# Substitutions in an antibody Fv against archaeal ferredoxin

The target is an archaeal ferredoxin: MAKYKVEINPRENCISDMVCVSICPDVFEMSPEDNKSQIVEKYRADKANIAVGIVPEDLKSCVEDAAAACPVQIIHVTKAE

The starting Fv, with its heavy chain (HC) and light chain (LC) each numbered sequentially: VH: QVQLQESGPGLVKPSETLSLTCTVSGFSVSKYLLHWVRQAPGKGLEWLGVILLTGNTKYNTPFTSRLTISVDTSKNQFSLKLSSVTAADTAVYYCARREGPSLDHWGQGTLVTVSS VL: EIVLTQSPDFQSVTPKEKVTITCRASQSVDKLLHWYQQKPDQSPKLLIKHASELESGIPSRFSGSGSGTDFTLTINSLEAEDAATYYCQQSLGLSLTFGQGTKLEIK

Modelled complex:
């Protein structure tokens, strides 16, 4: 089963406009610490790394939509294999 | 090279549906956010809506009840339907590609006149 | 809805002059403000992205500045081919808006 790496980088450039959360709420959430986008804990590859997640294939399209719609282009989607 | 080209009827009768197609080359419609923008004669640019990679759409509020944007990945095309048109819908219609935060490539535009 | 208000609406300008066009947003758009040039009977052409980044192939006499709500497009030494209408556009999120346009004519 294909898996996809989702990375928010550089996360400090997030403008808190909630676009990615609105498009793909299963994967993205707003951090309570700084109100910037982060990966939900369920999909974090390392629970301490809030900027990187691994998602199954059935979430590929929504993370790709979020990446494409991101106005500051900080969401990157690559095949994890 | 990246190209977008609008096509469709230049004349539409009031109360009918305006239907346009944008044919693209040099990129895949499935990889970019794709927009429709129009410009009434002598007026400014008016954003109509966007279609996302999954086929989900966001429309400018005045058009939500009349506008449909769709994509045909097999033909590398996306399209616009605007129902119940009036003379106020007479405009040049542009398709455009979003690269990053901005619309980096535009079609040449097609004039649609709504007239009896 | 984020409203973009440009100033002036129209300006008659002399070649080699410095020209300044402003765009004011009704709320902060950070640096997500872009400038387009539209010549008569042509489609819009991207000039400046992200407030100040010159698009490839655009002459260096064009520059942009600003952040938040106040933005400026500058043409440092106007040329005759710069006669056109200029639009600002914001991209905060999915819904785009354009300013009303600024028409420059050569005189």
């Amino acid at each position: 089963m294909a898996k996809y790496k989702v990375e928010i980088n550089p996360r400090e450039n997030c403008i808190s406009d909630m676009v990615c959360v609105s498009i793909c709420p299963d994967v993205f959430e707003m951090s309570p610490e700084d109100n910037k986008s982060q990966i939900v804990e369920k999909y974090r590859a390392d629970k301490a790394n809030i900027a990187v997640g691994i998602v199954p294939e059935d979430l590929k399209s929504c993370v790709e939509d979020a990446a494409a719609a991101c106005p500051v282009q900080i969401i990157h989607v690559t095949k994890a294999e | 090279q990246v190209q977008l080209q609008e096509s469709g009827p230049g004349l539409v009768k009031p109360s009918e549906t305006l239907s346009l197609t944008c044919t693209v080359s040099g990129f895949s419609v499935s990889k970019y956010l794709l927009h429709w923008v129009r410009q009434a004669p002598g007026k400014g640019l008016e954003w109509l809506g966007v279609i996302l990679l999954t086929g989900n759409t966001k429309y400018n509020t005045p058009f939500t009840s009349r506008l449909t944007i769709s994509v045909d990945t097999s033909k590398n095309q996306f399209s616009l339907k605007l129902s119940s048109v009036t003379a106020a819908d007479t405009a040049v219609y542009y398709c455009a590609r979003r690269e990053g935060p901005s619309l980096d490539h535009w079609g040449q535009g097609t004039l649609v006149t709504v007239s009896s | 809805e984020i409203v973009l208000t440009q100033s002036p609406d129209f300006q008659s300008v002399t070649p080699k002059e410095k020209v300044t066009i402003t765009c004011r947003a009704s709320q902060s758009v950070d640096k997500l403000l872009h400038w387009y040039q539209q010549k008569p009977d042509q489609s819009p052409k991207l000039l400046i992205k992200h407030a100040s980044e010159l698009e490839s192939g655009i002459p260096s006499r064009f520059s942009g500045s600003g952040s938040g709500t106040d933005f400026t497009l500058t043409i440092n030494s106007l040329e005759a081919e710069d006669a056109a209408t200029y639009y600002c556009q914001q991209s905060l999120g999915l819904s785009l808006t354009f300013g009303q346009g600024t028409k420059l004519e050569i005189k």

All structures and outcomes here are computed predictions, and none is a laboratory measurement.

## 1. HC K31R and LC L32F

Should HC K31R with LC L32F be considered a downgrade from the starting design? No, it is a predicted upgrade and becomes the current lead.

In CDR-L1, LC L32 rests against target I15 and P71, whereas the broader phenylalanine covers I15, S16 and D17. The pose shifts: LC L92 gains target M18, LC L94 gains a backbone hydrogen bond to target S22, and HC L33 loses target A68. HC 31 makes no steady contact as lysine or arginine, so the phenylalanine seems the likelier cause, although the pair does not isolate it.

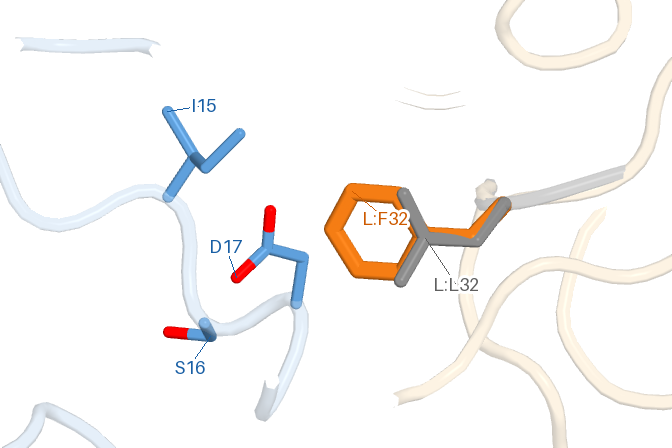
LC L32F beside target I15, S16 and D17, with the old binder laid onto the new pose (old side chain gray, new orange, target blue). Here and below, any dashes link polar atoms that lie close in one sampled model; some don't hold up in repeat predictions, and the text doesn't count them.

## 2. HC L52I

Is predicted binding diminished in the HC L52I variant? Yes, greatly.

In the current lead, HC L52 of CDR-H2 lies against target I23 and D65. With isoleucine, no reliable pose emerges. Both side chains are hydrophobic and equal in size, which suggests that shape matters here.

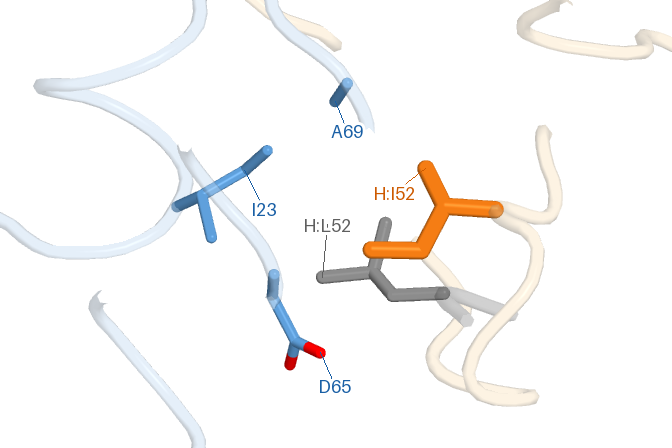
HC L52I with target I23, D65 and A69.

## 3. HC T54G

If HC T54G went into the binder, would the complex be more or less stable? Much less stable, by prediction.

HC T54 contacts target S61 and D65 and hydrogen-bonds to D65 through both backbone and side chain. The glycine variant cannot be placed confidently, plausibly because it lacks the hydroxyl and loosens CDR-H2.

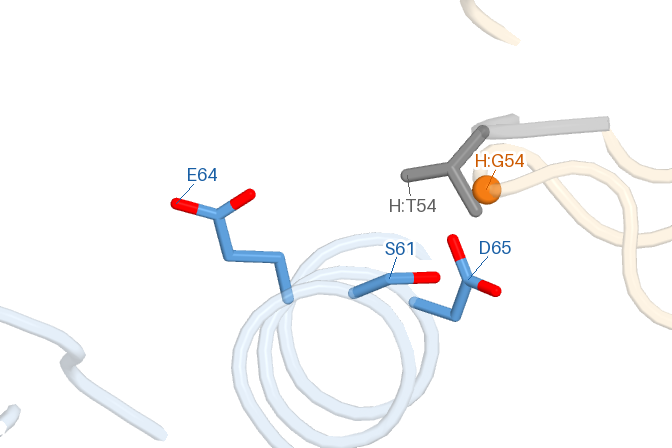
HC T54G with target S61, E64 and D65.

## 4. LC L92N and LC G93F

Does LC L92N with LC G93F count as a downgrade? Yes, a large predicted one, with no dependable pose.

In CDR-L3, LC L92 leans on target D17 and M18, while LC G93 hydrogen-bonds to D17, backbone to backbone. Asparagine may weaken the packing, and phenylalanine may crowd the close backbone approach. Either could be responsible.

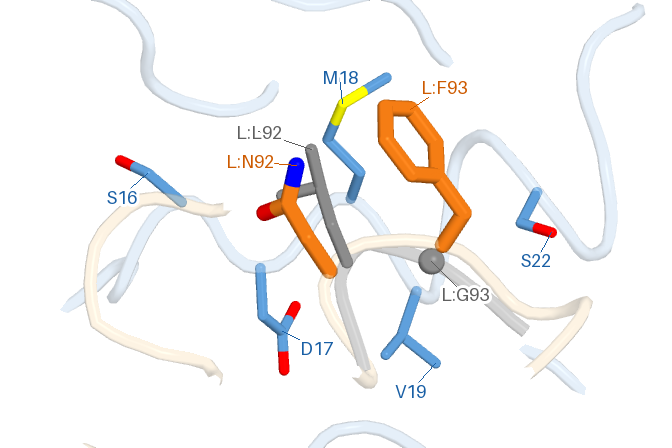
LC L92N and G93F, laid onto the earlier pose, with target S16, D17, M18, V19 and S22.

## 5. HC L53F

Does HC L53F diminish binding? No, predicted binding is enhanced, and this variant becomes the current lead.

HC L53 makes a backbone hydrogen bond to target D65 and touches A68. Phenylalanine keeps both and reaches target A69 as well. These small alanines probably leave a shallow hydrophobic patch on the helix that a ring covers well.

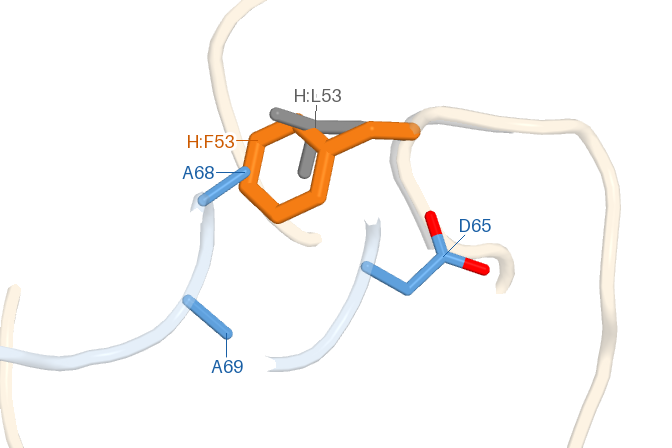
HC L53F with target D65, A68 and A69.

## 6. LC L94H

Would LC L94H make the complex more or less stable? The modelled complex is far less stable.

LC L94 sits against target I23 and forms a backbone hydrogen bond to S22. With histidine the pose changes, and the residue only grazes target I23 and D65. A polar ring appears to be a poor replacement for an aliphatic contact.

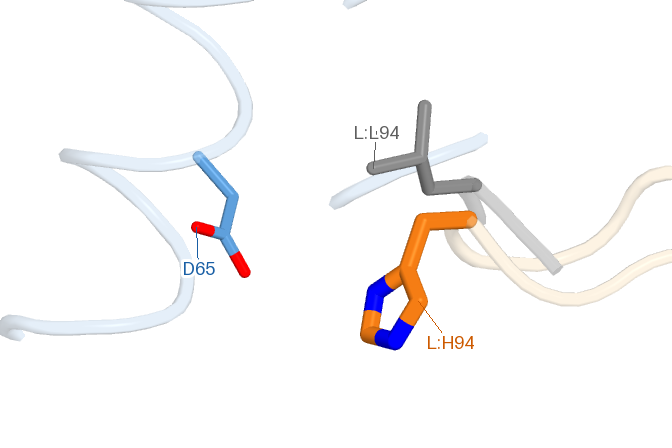
LC L94H near target D65, with the old binder laid onto the new pose.

## 7. HC L52V

Is HC L52V a downgrade from the current lead? Yes, it is predicted to be a severe one.

Valine keeps leucine's contact with target D65 but loses I23. Its neighbors suffer too: HC F53 loses its backbone bond to target D65, and HC T54 and N56 lose their contacts with target S61. LC L94 gains packing against target S22, which does not compensate. Leucine's reach seems to help seat the whole of CDR-H2.

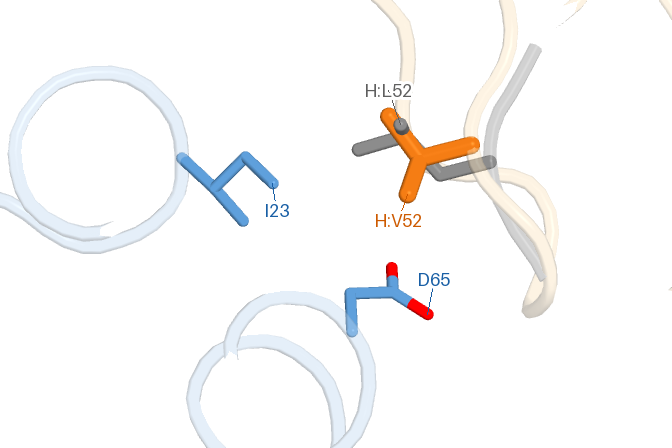
HC L52V with target I23 and D65.

## 8. HC F53I and HC T54E

Is binding diminished by HC F53I with HC T54E? Yes, computed binding falls sharply.

Both positions leave the helix around target D65. In a different pose, HC I53 meets target M18 and S22, and HC E54 meets target D17. Repulsion between glutamate and target D65 is a reasonable explanation, but the loss of the ring may also contribute.

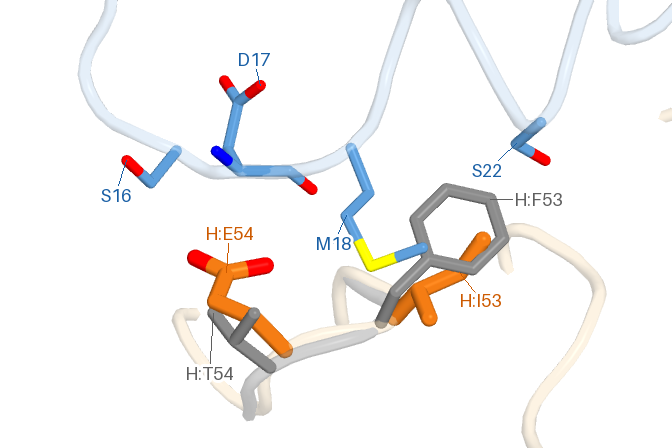
HC F53I and T54E with target S16, D17, M18 and S22, the old binder laid onto the new pose.

## 9. HC N56D

With HC N56D, would the complex gain or lose stability? It is expected to lose a great deal.

HC N56 hydrogen-bonds to target S61 and D65, whereas the aspartate variant finds no convincing pose. Aspartate has a similar shape, so the likely trouble is that it replaces a hydrogen bond donor with a negative charge beside target D65.

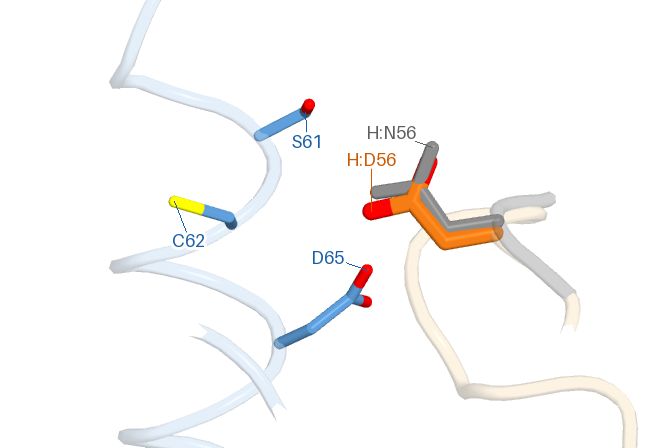
HC N56D, laid onto the earlier pose, with target S61, C62 and D65.

## 10. LC S95Q

Should LC S95Q be considered a downgrade? No, the prediction is essentially a lateral move, and the current lead keeps serine.

Both residues merely brush target S22, so this CDR-L3 side chain appears to contribute little.

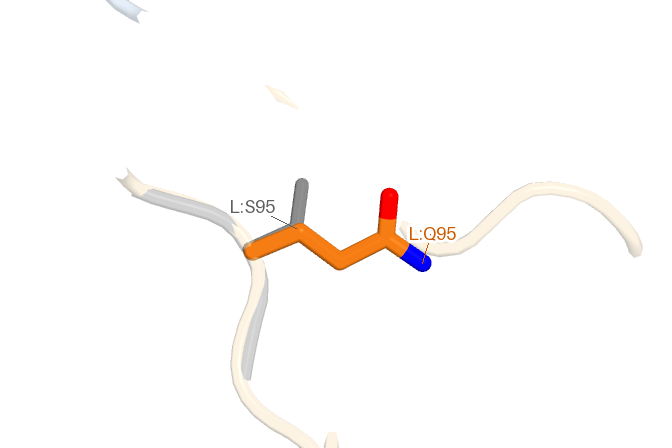
LC S95Q, with no target residue close enough to be drawn.

## 11. HC L52S and HC R98K

Do HC L52S and HC R98K together diminish binding? Yes, predicted binding is diminished.

Serine keeps the contact with target D65 and adds a hydrogen bond to it, but gives up I23. HC F53 also gains packing against target D65. In CDR-H3, HC 98 only skims target V19 as either residue. The lost hydrophobic contact may outweigh the gains, though the two substitutions cannot be separated.

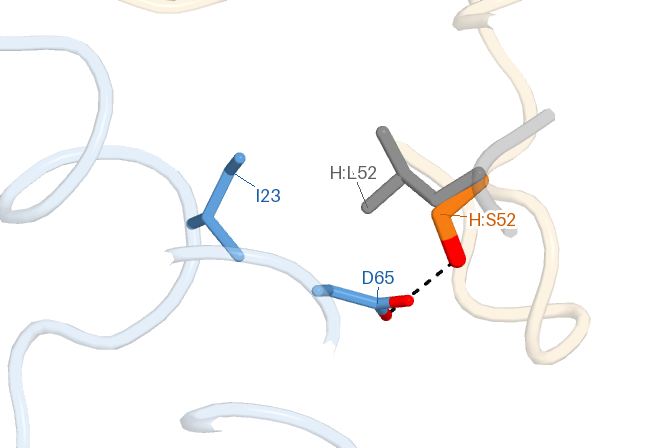
HC L52S with target I23 and D65.

## 12. HC N56D and LC F32L

If HC N56D and LC F32L went in together, would the complex be more or less stable? Far less stable in the prediction, with no trustworthy pose.

The pair removes the amide that bonds to target S61 and D65 and the ring that covers target I15, S16 and D17. HC N56D is very damaging alone, so this says little about LC F32L.

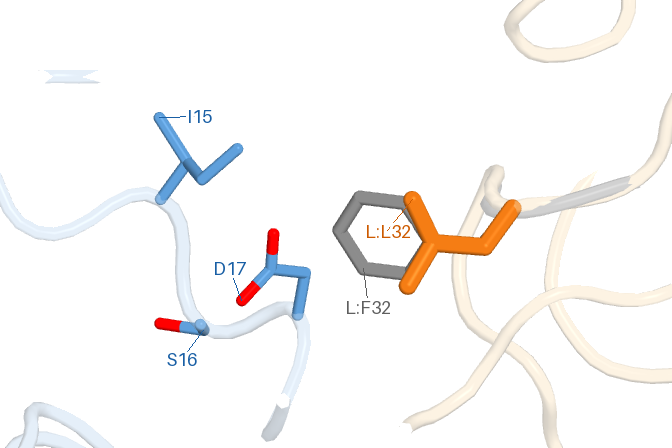
LC F32L, laid onto the earlier pose, with target I15, S16 and D17.

## 13. HC L52N

Does HC L52N amount to a downgrade? Yes, a steep one is predicted.

Leucine's contacts with target I23 and D65 give way to an uncertain pose. Asparagine branches at the same carbon as leucine, but its polar amide presumably suits target I23 poorly.

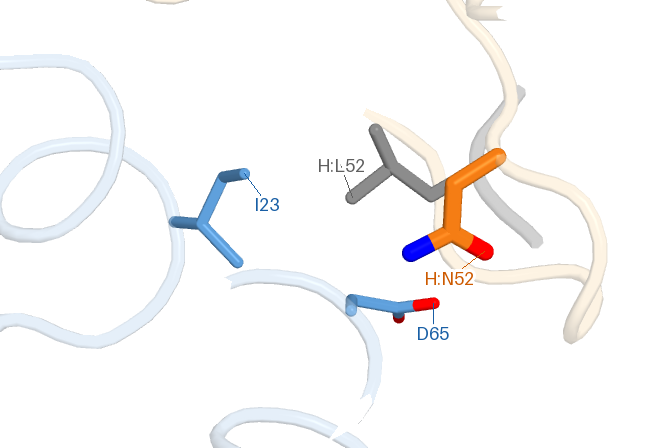
HC L52N, laid onto the earlier pose, with target I23 and D65.

## 14. LC L94F

Is binding diminished in the LC L94F variant? Yes, modelled binding is much weaker.

Leucine engages target S22 and I23, but with phenylalanine the binder has no clear placement. Hydrophobicity alone seems insufficient here, and the ring may be too bulky.

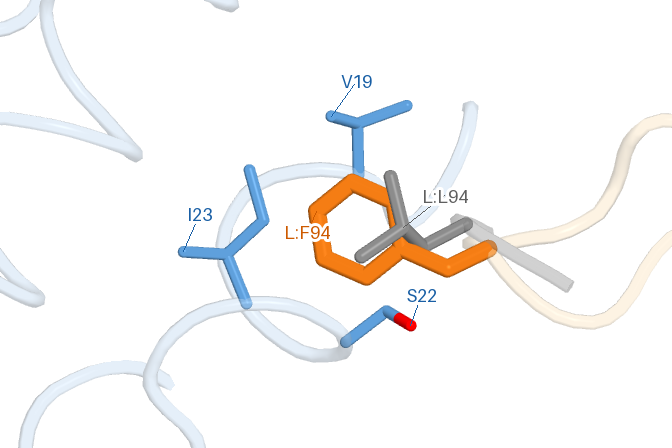
LC L94F, laid onto the earlier pose, with target V19, S22 and I23.

## 15. HC T54N

Would HC T54N leave the complex more or less stable? It is predicted to be far less stable, and its pose is unresolved.

Asparagine can donate hydrogen bonds, but it probably cannot reproduce threonine's compact fit against target S61 and D65, with a hydroxyl positioned for the carboxylate.

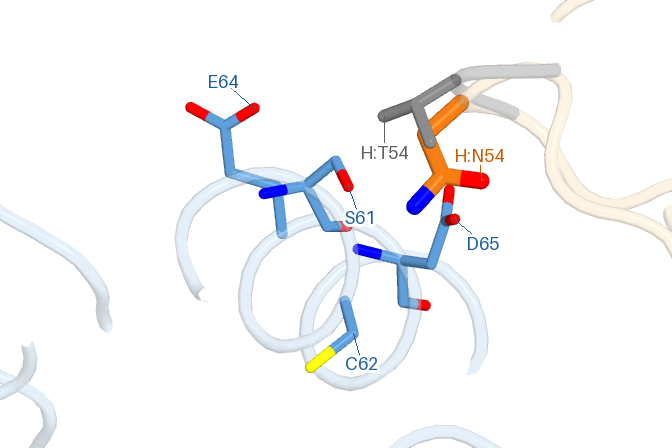
HC T54N, laid onto the earlier pose, with target S61, C62, E64 and D65.

## 16. LC L94I

Should LC L94I be regarded as a downgrade? No, it is a predicted upgrade and becomes the current lead.

Isoleucine preserves leucine's backbone bond to target S22 and its contact with I23, and adds packing against S22. Branching nearer the backbone may fill space there without the bulk of a ring.

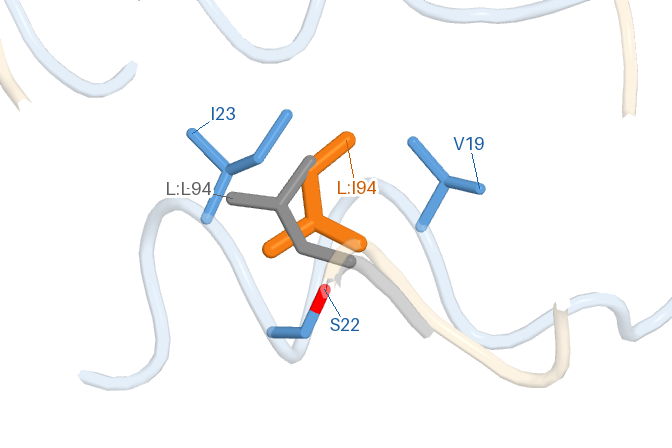
LC L94I with target V19, S22 and I23.

## 17. HC L52N

With LC I94 in place, does HC L52N diminish binding? Yes, predicted binding again drops greatly.

HC L52 still touches target I23 and D65 in the current lead, and asparagine again yields no reliable pose. The gain in CDR-L3 apparently cannot offset the loss of this leucine.

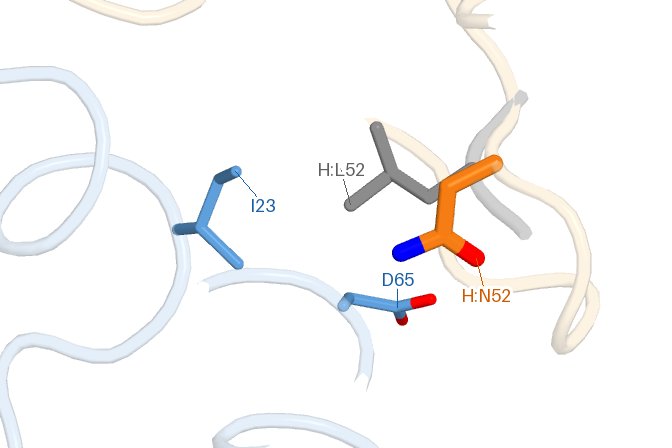
HC L52N, laid onto the earlier pose, beside target I23 and D65.

## What this target wants from a binder

The best design carries HC K31R, HC L53F, LC L32F and LC L94I: VH: QVQLQESGPGLVKPSETLSLTCTVSGFSVSRYLLHWVRQAPGKGLEWLGVILFTGNTKYNTPFTSRLTISVDTSKNQFSLKLSSVTAADTAVYYCARREGPSLDHWGQGTLVTVSS VL: EIVLTQSPDFQSVTPKEKVTITCRASQSVDKFLHWYQQKPDQSPKLLIKHASELESGIPSRFSGSGSGTDFTLTINSLEAEDAATYYCQQSLGISLTFGQGTKLEIK

It is predicted to be far better than the starting design, and its interface is modelled with confidence.

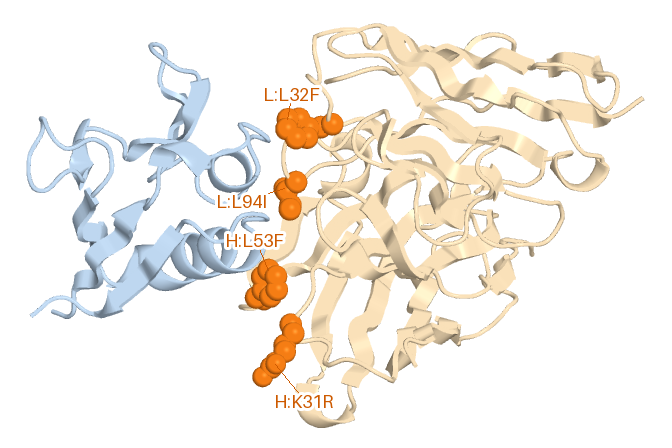
The whole final complex, target pale blue and binder pale orange, with side chains that differ from the start as orange spheres.

The predictions favor a CDR-H2 closely fitted around target D65. They prefer leucine at HC 52 to span target I23 and D65, and phenylalanine at HC 53 over target A68 and A69, the latter also touched by HC L33. Threonine at HC 54 and asparagine at HC 56 supply neutral hydrogen bond donors beside target S61 and D65.

On the light chain, the favored design covers the target loop from I15 to M18 with aromatic LC F32, aliphatic LC L92 and the backbone of LC G93, although none of these is tested alone. At LC 94, the predictions prefer a branched aliphatic side chain against target S22 and I23, with isoleucine ahead of leucine.

They disfavor acidic residues near target D65, rings at LC 94, glycine or asparagine at HC 54, and shorter, polar or differently branched residues at HC 52. Even a conservative substitution depends on its site: leucine to isoleucine improves predicted binding at LC 94 and greatly weakens it at HC 52.